Designing a minibinder against a colicin D immunity domain protein

The target, a colicin D immunity protein domain-containing protein from Mycobacteriales: MMADGRADVSRMLAVYEPLLRAFVSGELSADNFEAAYLAKFKQDRSQVPGPEFEVLDGLFADVDDYVADAVLRERAGGLDAEQLRDRARAAYTRLYESRPGPGRV

The starting binder, 88 residues long: MKKEVKEAIKEFIEAARENGLSIELVKEYKKKILKVVEETGEDEFDKNWIKRQFKKVFKLIKKGKADEEAAIELLVEKFKKEIEREEN

This is the structural model for those sequences.
Amino acid sequence: MMADGRADVSRMLAVYEPLLRAFVSGELSADNFEAAYLAKFKQDRSQVPGPEFEVLDGLFADVDDYVADAVLRERAGGLDAEQLRDRARAAYTRLYESRPGPGRV
Amino acid sequence: MKKEVKEAIKEFIEAARENGLSIELVKEYKKKILKVVEETGEDEFDKNWIKRQFKKVFKLIKKGKADEEAAIELLVEKFKKEIEREEN
């Protein structure tokens, strides 16, 4: 069933912002981000359908494709830590930074 | 994740260590683990995540993107990490 759209979306986004910011800034390792994001996404009761959720869901899929062990990644594929961070940065920009412009940098 | 499902996953991990990494072992434990998932009424997220891990292994092997041993090692590592996270 539909919830009150804008307020529900804002609540959902607030749940993820600190975690994404910490990873994008370099404060968290990819391994720690993997564990935290999987746990948060699994247990999140604020999720609401929409384009914002699609971004979070896509990032969940990226986290699930992260492979920390370089030898195993070479043999089986997957994202490395910096590729995952790039995916998280793109998600963060899209969800929390409406549009970077010349006057904002 | 329910205790019974975690124990079944641990059994798979140990069997892989003792018996080697073969697709036959993966098929055997896929059946066993998913039976436990259904019997315990595991929540939909964990059920789908477990199914996704097995599906990924078969897809990697079928498409030739990984040799059989590497694909199974990835599966075992994913399960080991999840068990460690659940128990911490």

The site mixes hydrophobic and charged surface. Target Phe41 and Phe60 form one hydrophobic patch, and target Val67, Leu72 and Ala76 another. The target also offers the acids Glu34, Asp64 and Asp65 and the bases Lys42 and Arg75. The binder meets them with helices 3 and 4 and the loop between.

Nothing here is measured in a laboratory: structures and outcomes alike are computed predictions. Each candidate is made from the best design so far, called the baseline, and compared with it. Residues belong to the binder unless marked as the target's.

1. The candidate p.Ala70Trp/p.Leu74Met changes helix 4, where Ala70 rests against target Arg75 and Leu74 against target Val67 and Leu72. After these mutations, the binder is predicted to hold the target far more loosely than the baseline does. No reliable bound arrangement emerges. A bulky ring and a more flexible chain may together spoil a close fit.

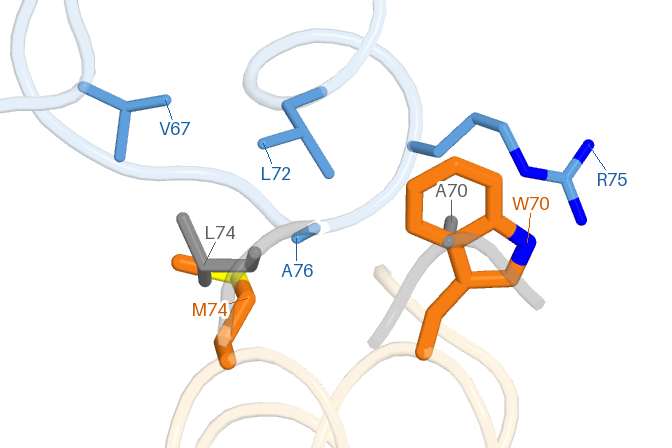
The p.Ala70Trp/p.Leu74Met site, with old side chains in gray, new ones in orange, and target Val67, Leu72, Arg75 and Ala76 in blue. In every panel, a dashed line is a polar contact in that particular model; a bond that most other predictions lack is treated as absent in the text.

2. In p.Lys56Val/p.Ala66Trp, the original lysine on helix 3 forms salt bridges with target Asp64 and Asp65 and a hydrogen bond to the former's backbone; the loop alanine touches target Ala76. The pair is predicted to weaken binding greatly. The binder cannot be placed with confidence. Valine cannot pair with acids, and tryptophan may crowd the loop, so either could be responsible.

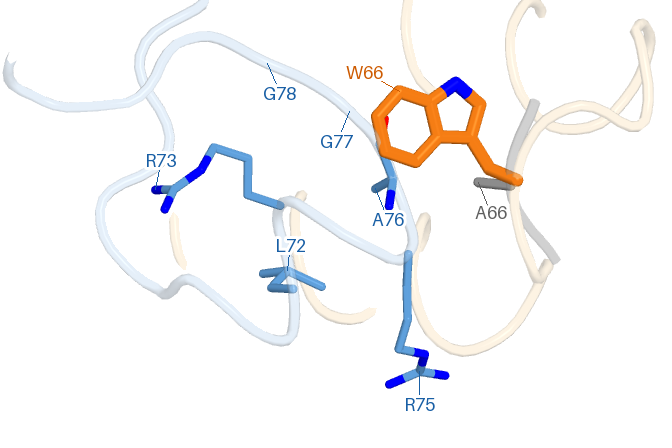
The p.Ala66Trp mutation, laid onto the baseline pose near target Leu72, Arg75, Ala76 and Gly77.

3. Next, p.Arg52Lys/p.Arg85Lys replaces a helix 3 arginine paired with target Asp64 and Asp65, and a helix 4 arginine lying on target Ala35. The computed call is that binding is down. Lys52 still reaches target Asp64 and Lys85 target Ala35, but both Lys52 and Lys56 lack the bridge to target Asp65. Charge is conserved, so side-chain shape or reach probably matters at one position or both.

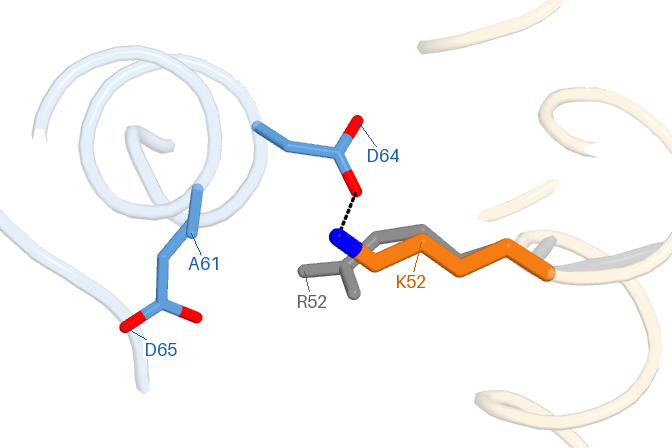
The p.Arg52Lys mutation beside target Ala61, Asp64 and Asp65.

4. With p.Asp67Tyr/p.Glu73Asp/p.Arg85Tyr, both acids paired with target Arg75 change, one in the loop and one on helix 4, as does the arginine on target Ala35. Next to the baseline, this candidate is expected to bind far worse. Asp73 keeps its bridge, but Tyr67 only grazes target Arg75 and Tyr85 finds no stable partner. Leu74 leaves target Val67, while Arg52 gains target Asp57 and Leu60 target Ala76, suggesting a shift to a poorer fit.

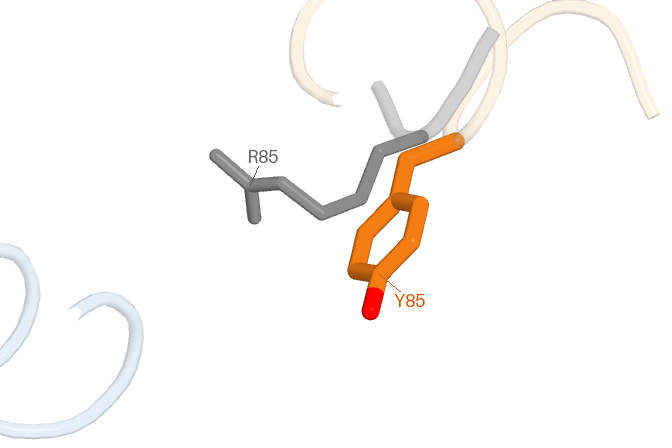
The p.Arg85Tyr mutation, with the old binder laid onto the new pose and no target residue near enough to draw.

5. Of the residues changed by p.Asp43Asn/p.Lys51Ala/p.Arg52Met, loop Asp43 and helix 3 Lys51 have no lasting target contact, while Arg52 bridges target Asp64 and Asp65. The modelled binder now holds on more tightly than the baseline, and all three mutations are carried forward. Asn43 brushes target Lys42; Ala51 and Met52 have no steady partner. Lys78 gives up target Glu34 and the backbone of target Tyr66 for a salt bridge with target Asp64. Less crowding of positive charge may help, but no single mutation can take the credit.

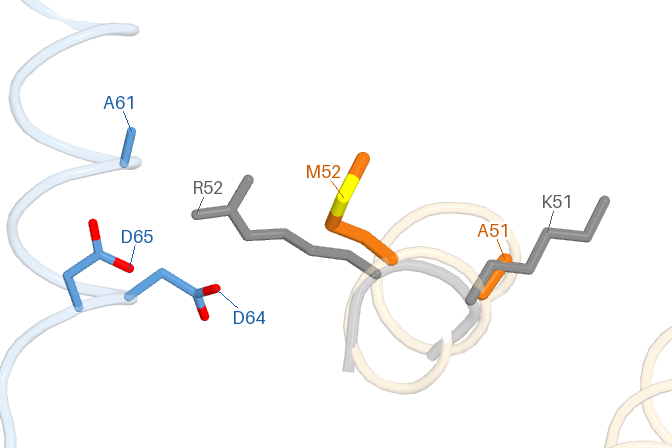
The p.Lys51Ala/p.Arg52Met pair with target Ala61, Asp64 and Asp65.

6. On this new baseline, p.Lys56Glu/p.Ala70Glu replaces the lysine bridging target Asp64 and Asp65 and the alanine against target Arg75. The pair is predicted to weaken binding sharply. There is no trustworthy pose to inspect, but repulsion between Glu56 and the target's aspartates is a plausible cause.

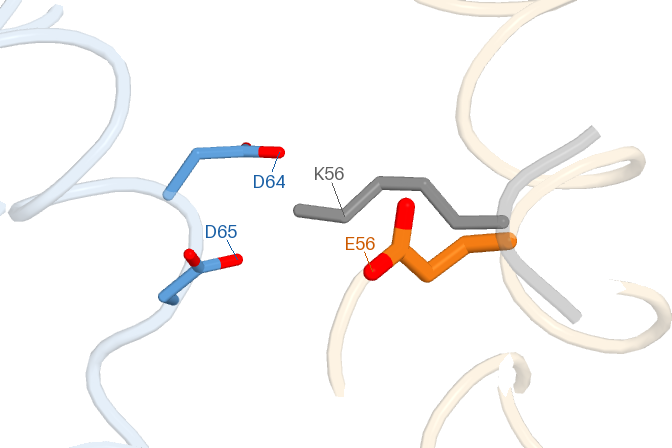
The p.Lys56Glu mutation, overlaid on the baseline pose beside target Asp64 and Asp65.

7. The candidate p.Phe45Met/p.Ala70Trp/p.Glu77Asp spans both helices: Phe45 nestles against target Phe41, Lys42 and Phe60, Ala70 against target Arg75, and Glu77 against target Leu72. The prediction is that binding is down. Met45 loses target Phe60, Asp77 keeps its contact, and Trp70 spreads over target Val71, Leu72 and Arg75. Asp67 and Glu73 both lose their bridges to target Arg75, and Glu82 replaces Glu86 at target Lys42. The added packing apparently fails to repay the losses.

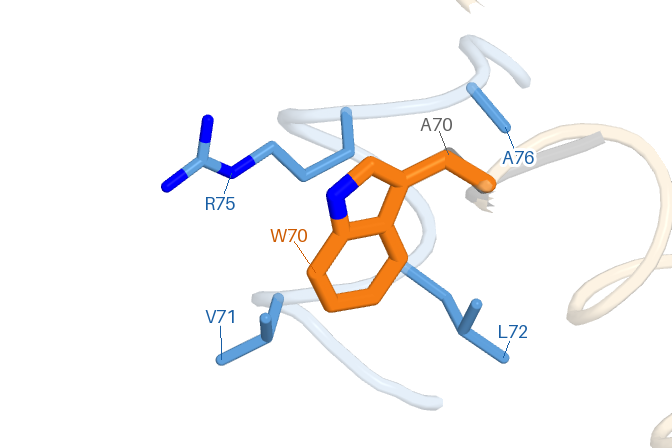
The p.Ala70Trp mutation among target Val71, Leu72, Arg75 and Ala76.

8. In p.Ala66Met/p.Ala70Glu, longer side chains replace the alanines touching target Ala76 and Arg75, respectively. Compared with the baseline, this candidate is predicted to bind far worse. Its position on the target is uncertain. The loop and the start of helix 4 may approach too closely to accommodate both larger residues.

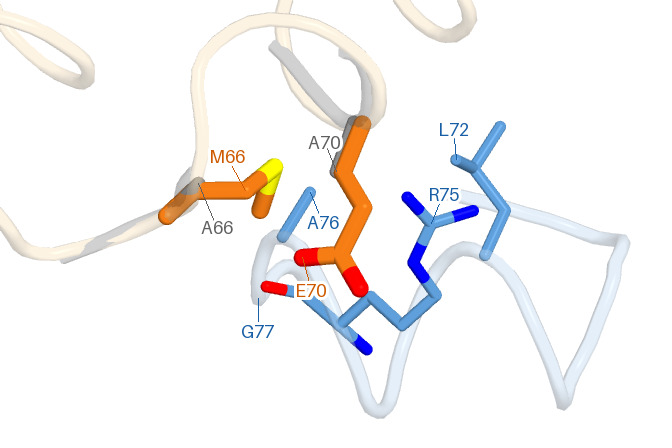
The p.Ala66Met/p.Ala70Glu pair, laid onto the baseline pose near target Leu72, Arg75 and Ala76.

9. Now p.Lys31Glu/p.Asp67Pro/p.Arg85Ile alters a helix 2 lysine with no steady target contact, the loop acid paired with target Arg75, and Arg85, which in this baseline bridges target Glu34 as well as touching target Ala35. The binder is expected to hold on far more loosely. Glu31 stays unengaged, Ile85 lies against target Ala35 and Leu38, and Pro67 hardly reaches target Arg75, which also loses Glu73. The missing salt bridges probably outweigh the gains, which include a bridge from Glu82 to target Lys42.

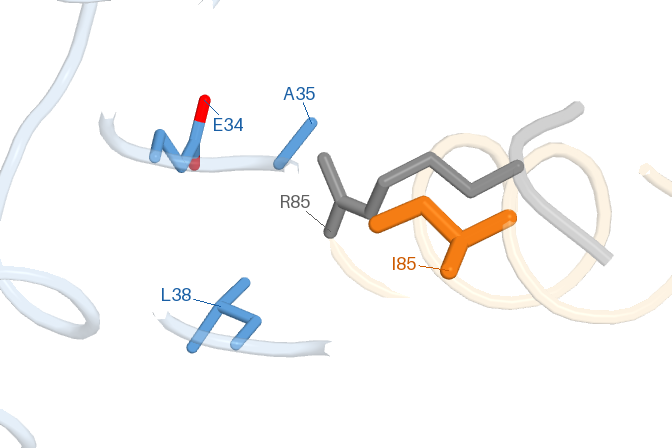
The p.Arg85Ile mutation beside target Glu34, Ala35 and Leu38.

10. With p.Asp67Ser/p.Glu84Lys/p.Arg85Gly, the same partners of target Arg75, Glu34 and Ala35 change, along with Glu84, which has no stable target contact. Binding is predicted to weaken greatly. Ser67 only skims target Arg75, and neither Lys84 nor Gly85 engages the target. Lost charge pairing is again a likely cause, and glycine may also destabilize helix 4.

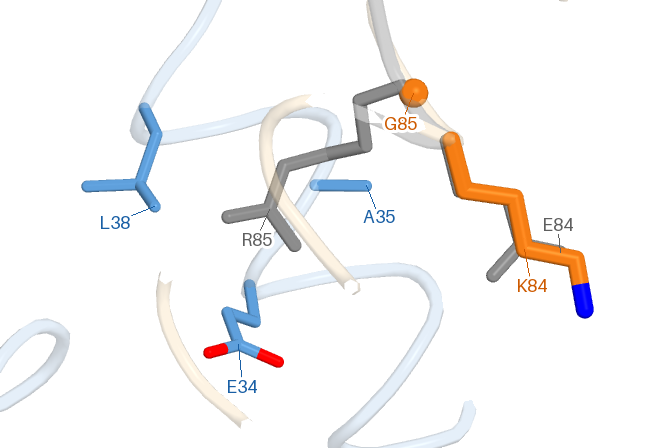
The p.Glu84Lys/p.Arg85Gly pair with target Glu34, Ala35 and Leu38.

11. The mutations p.Phe45Tyr/p.Ala70Tyr/p.Leu74Met all affect packing: Phe45 meets target Phe41, Lys42 and Phe60, Ala70 meets target Arg75, and Leu74 meets target Val67, Leu72 and Ala76. The computed call is that binding is far down. No dependable complex is found. An added hydroxyl may suit the aromatic patch poorly, though the other mutations could matter as much.

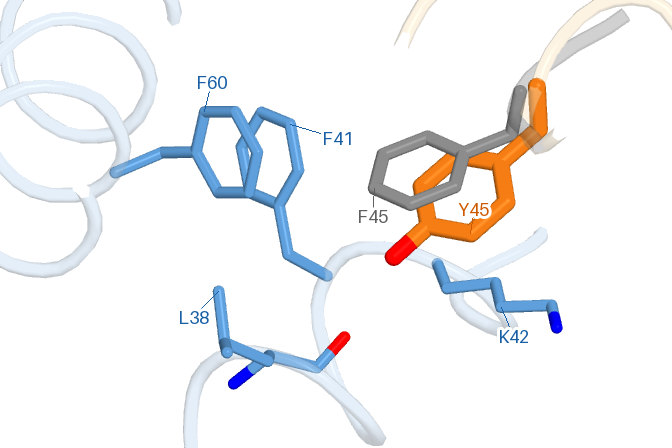
The p.Phe45Tyr mutation, overlaid on the baseline pose among target Leu38, Phe41, Lys42 and Phe60.

12. In p.Phe45Ser/p.Lys81His, the ring against target Phe41, Lys42 and Phe60 is replaced, together with the helix 4 lysine paired with target Glu34. Beside the baseline, this candidate is modelled as binding far worse. Its contacts cannot be read reliably. Serine is presumably too small and polar for the patch, and histidine, mostly uncharged, is a weak substitute in a salt bridge.

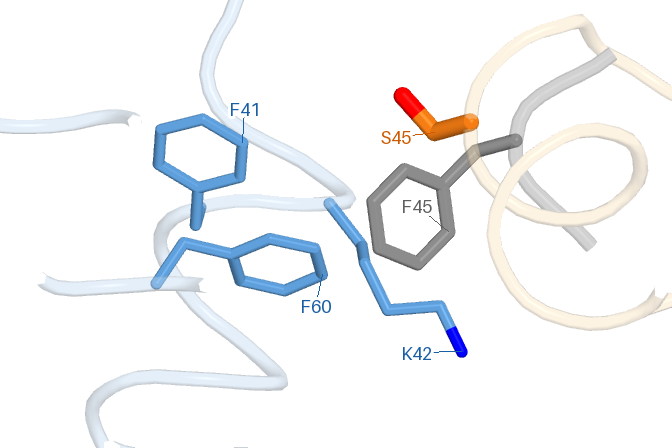
The p.Phe45Ser mutation with target Phe41, Lys42 and Phe60.

13. The candidate p.Gln53Tyr/p.Ala66Glu/p.Lys78Asn changes the alanine on target Ala76 and two residues facing target Asp64: Gln53 hydrogen-bonds to it, and Lys78 engages its charge and backbone. The predicted hold on the target is far looser than the baseline's. No convincing pose results, plausibly because the polar network around target Asp64 is disrupted.

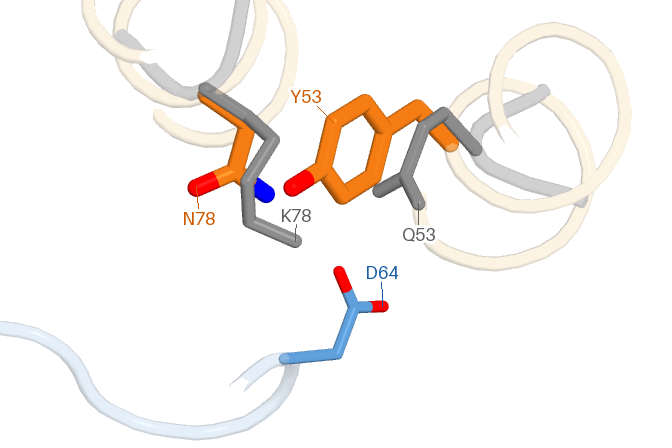
The p.Gln53Tyr/p.Lys78Asn pair beside target Asp64.

14. Along helix 4, p.Ala70Asp/p.Lys81Asn/p.Arg85Met replaces the alanine against target Arg75 and both bases paired with target Glu34. These mutations are predicted to weaken binding severely. The binder's placement is unresolved. Neutral side chains would leave target Glu34 without those charge partners, although Asp70 may contribute too.

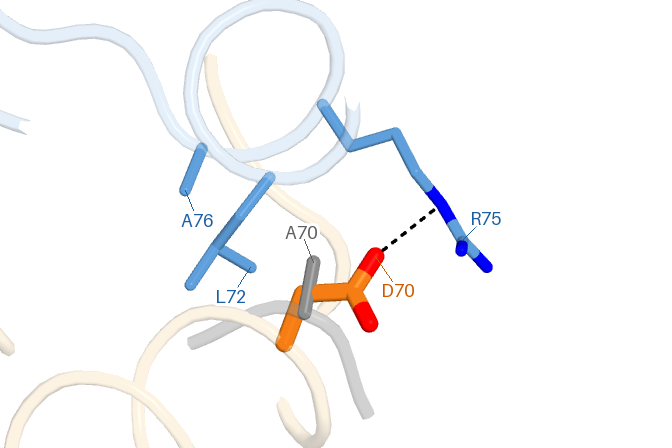
The p.Ala70Asp mutation near target Leu72, Arg75 and Ala76.

15. In p.Lys63Asp/p.Glu77Tyr, the helix 3 lysine has no lasting target contact, and the helix 4 glutamate leans on target Leu72. The computed call is that binding is up, and both mutations join the baseline. Asp63 remains unengaged, whereas Tyr77 covers target Val67 and Leu72 and hydrogen-bonds to the backbone of target Ala68. A ring with a polar tip suits a hydrophobic patch beside a loop, making Tyr77 the likelier contributor, though it is not tested alone.

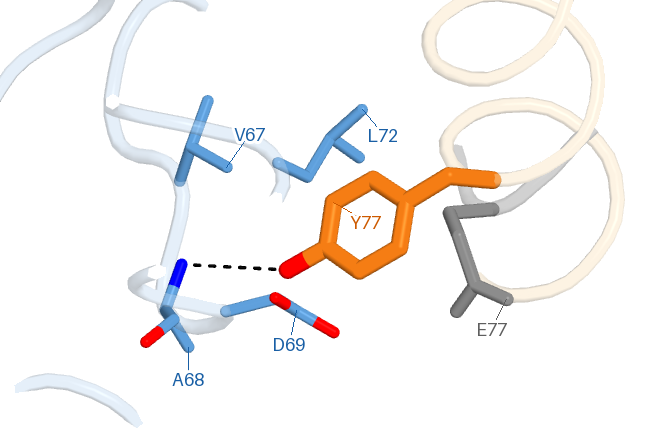
The p.Glu77Tyr mutation with target Val67, Ala68, Asp69 and Leu72.

16. The pair p.Ala70Glu/p.Glu73Ala relocates an acid near target Arg75, which Ala70 touches and Glu73 bridges. Next to the updated baseline, the candidate is expected to bind worse. Glu70 lies against that arginine without a salt bridge, Ala73 just brushes target Leu72, and Asp67 loses its bridge too. An acid seemingly needs the proper geometry as well as proximity.

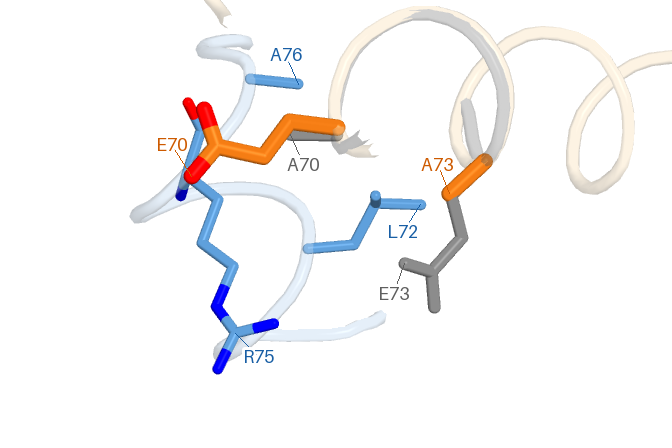
The p.Ala70Glu/p.Glu73Ala pair beside target Leu72, Arg75 and Ala76.

17. Before p.Leu60Ile/p.Glu73Val/p.Arg85Asn, Leu60 on helix 3 grazes target Ala76, Glu73 pairs with target Arg75, and Arg85 meets target Glu34 and Ala35. Afterwards, the binder is predicted to hold on more loosely. Ile60 changes little, Val73 rests on target Leu72, and Asn85 scarcely reaches target Ala35. Glu69 picks up target Arg75 and Met52 target Phe60, but Tyr77 loses target Val67. The new contacts apparently compensate only in part.

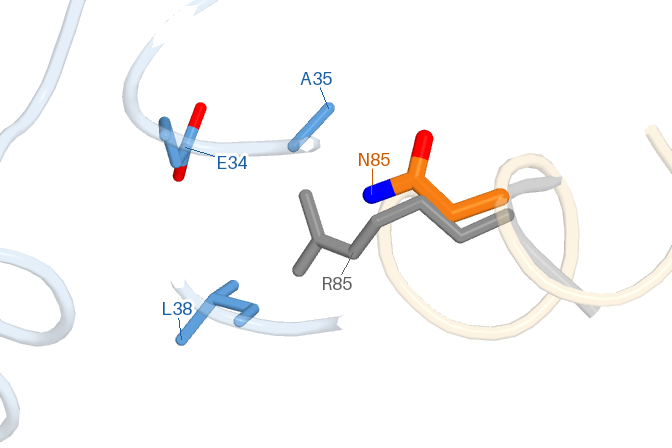
The p.Arg85Asn mutation with target Glu34, Ala35 and Leu38.

18. On helix 3, p.Gln53Asn/p.Lys56Glu shortens the glutamine bonded to target Asp64 and reverses the charge facing target Asp64 and Asp65. Binding is predicted to weaken greatly. Asn53 makes only glancing contact with target Asp64, and Glu56 has no stable partner. Shorter reach and charge repulsion are the likely reasons.

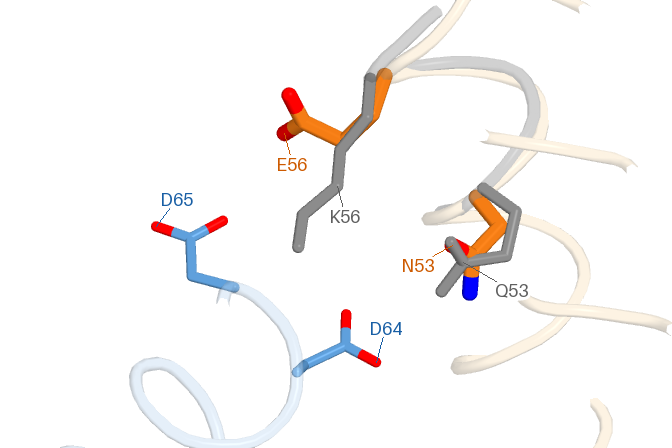
The p.Gln53Asn/p.Lys56Glu pair beside target Asp64 and Asp65.

The best design overall is candidate 15, carrying p.Asp43Asn/p.Lys51Ala/p.Arg52Met/p.Lys63Asp/p.Glu77Tyr. It is predicted to bind far better than the starting design, and its interface is modelled with confidence.

Its sequence: MKKEVKEAIKEFIEAARENGLSIELVKEYKKKILKVVEETGENEFDKNWIAMQFKKVFKLIKDGKADEEAAIELLVYKFKKEIEREEN

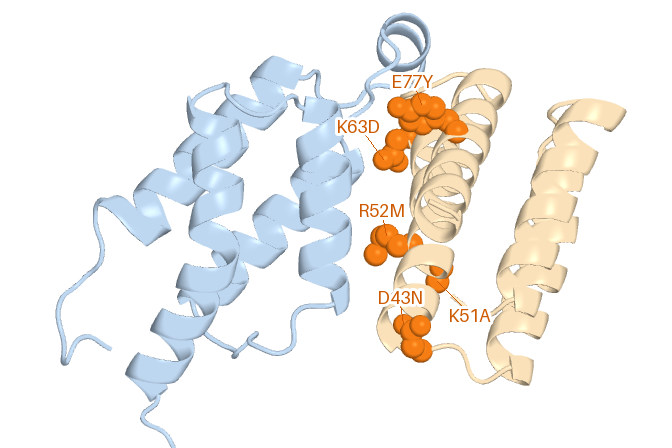
The final complex, with the target in pale blue, the binder in pale orange, and side chains that differ from the start as orange spheres.

Against this target, the predictions favor a binder that covers both hydrophobic patches. Phe45 serves target Phe41 and Phe60, while Leu74 and Tyr77 together cover target Val67, Leu72 and Ala76, with the tyrosine adding a hydrogen bond to the target's backbone. Alanine is favored at positions 66 and 70, close against target Ala76 and Arg75.

They also favor well-placed polar partners: Lys56 for target Asp64 and Asp65, supported at the former by Gln53 and Lys78; Asp67 and Glu73 for target Arg75; and Lys81 and Arg85 for target Glu34. Trp49 bonds to target Asp64, and Asp46 and Glu86 pair with target Lys42, but these positions are never varied. Not every salt bridge is needed, since Arg52 disappears in an improved candidate.

The predictions argue against an acid at position 56, larger residues at 66 and 70, replacing Phe45 or Arg85, and removing the acids around target Arg75. Because every candidate combines mutations, these preferences are inferred from recurring patterns and remain uncertain for any one residue.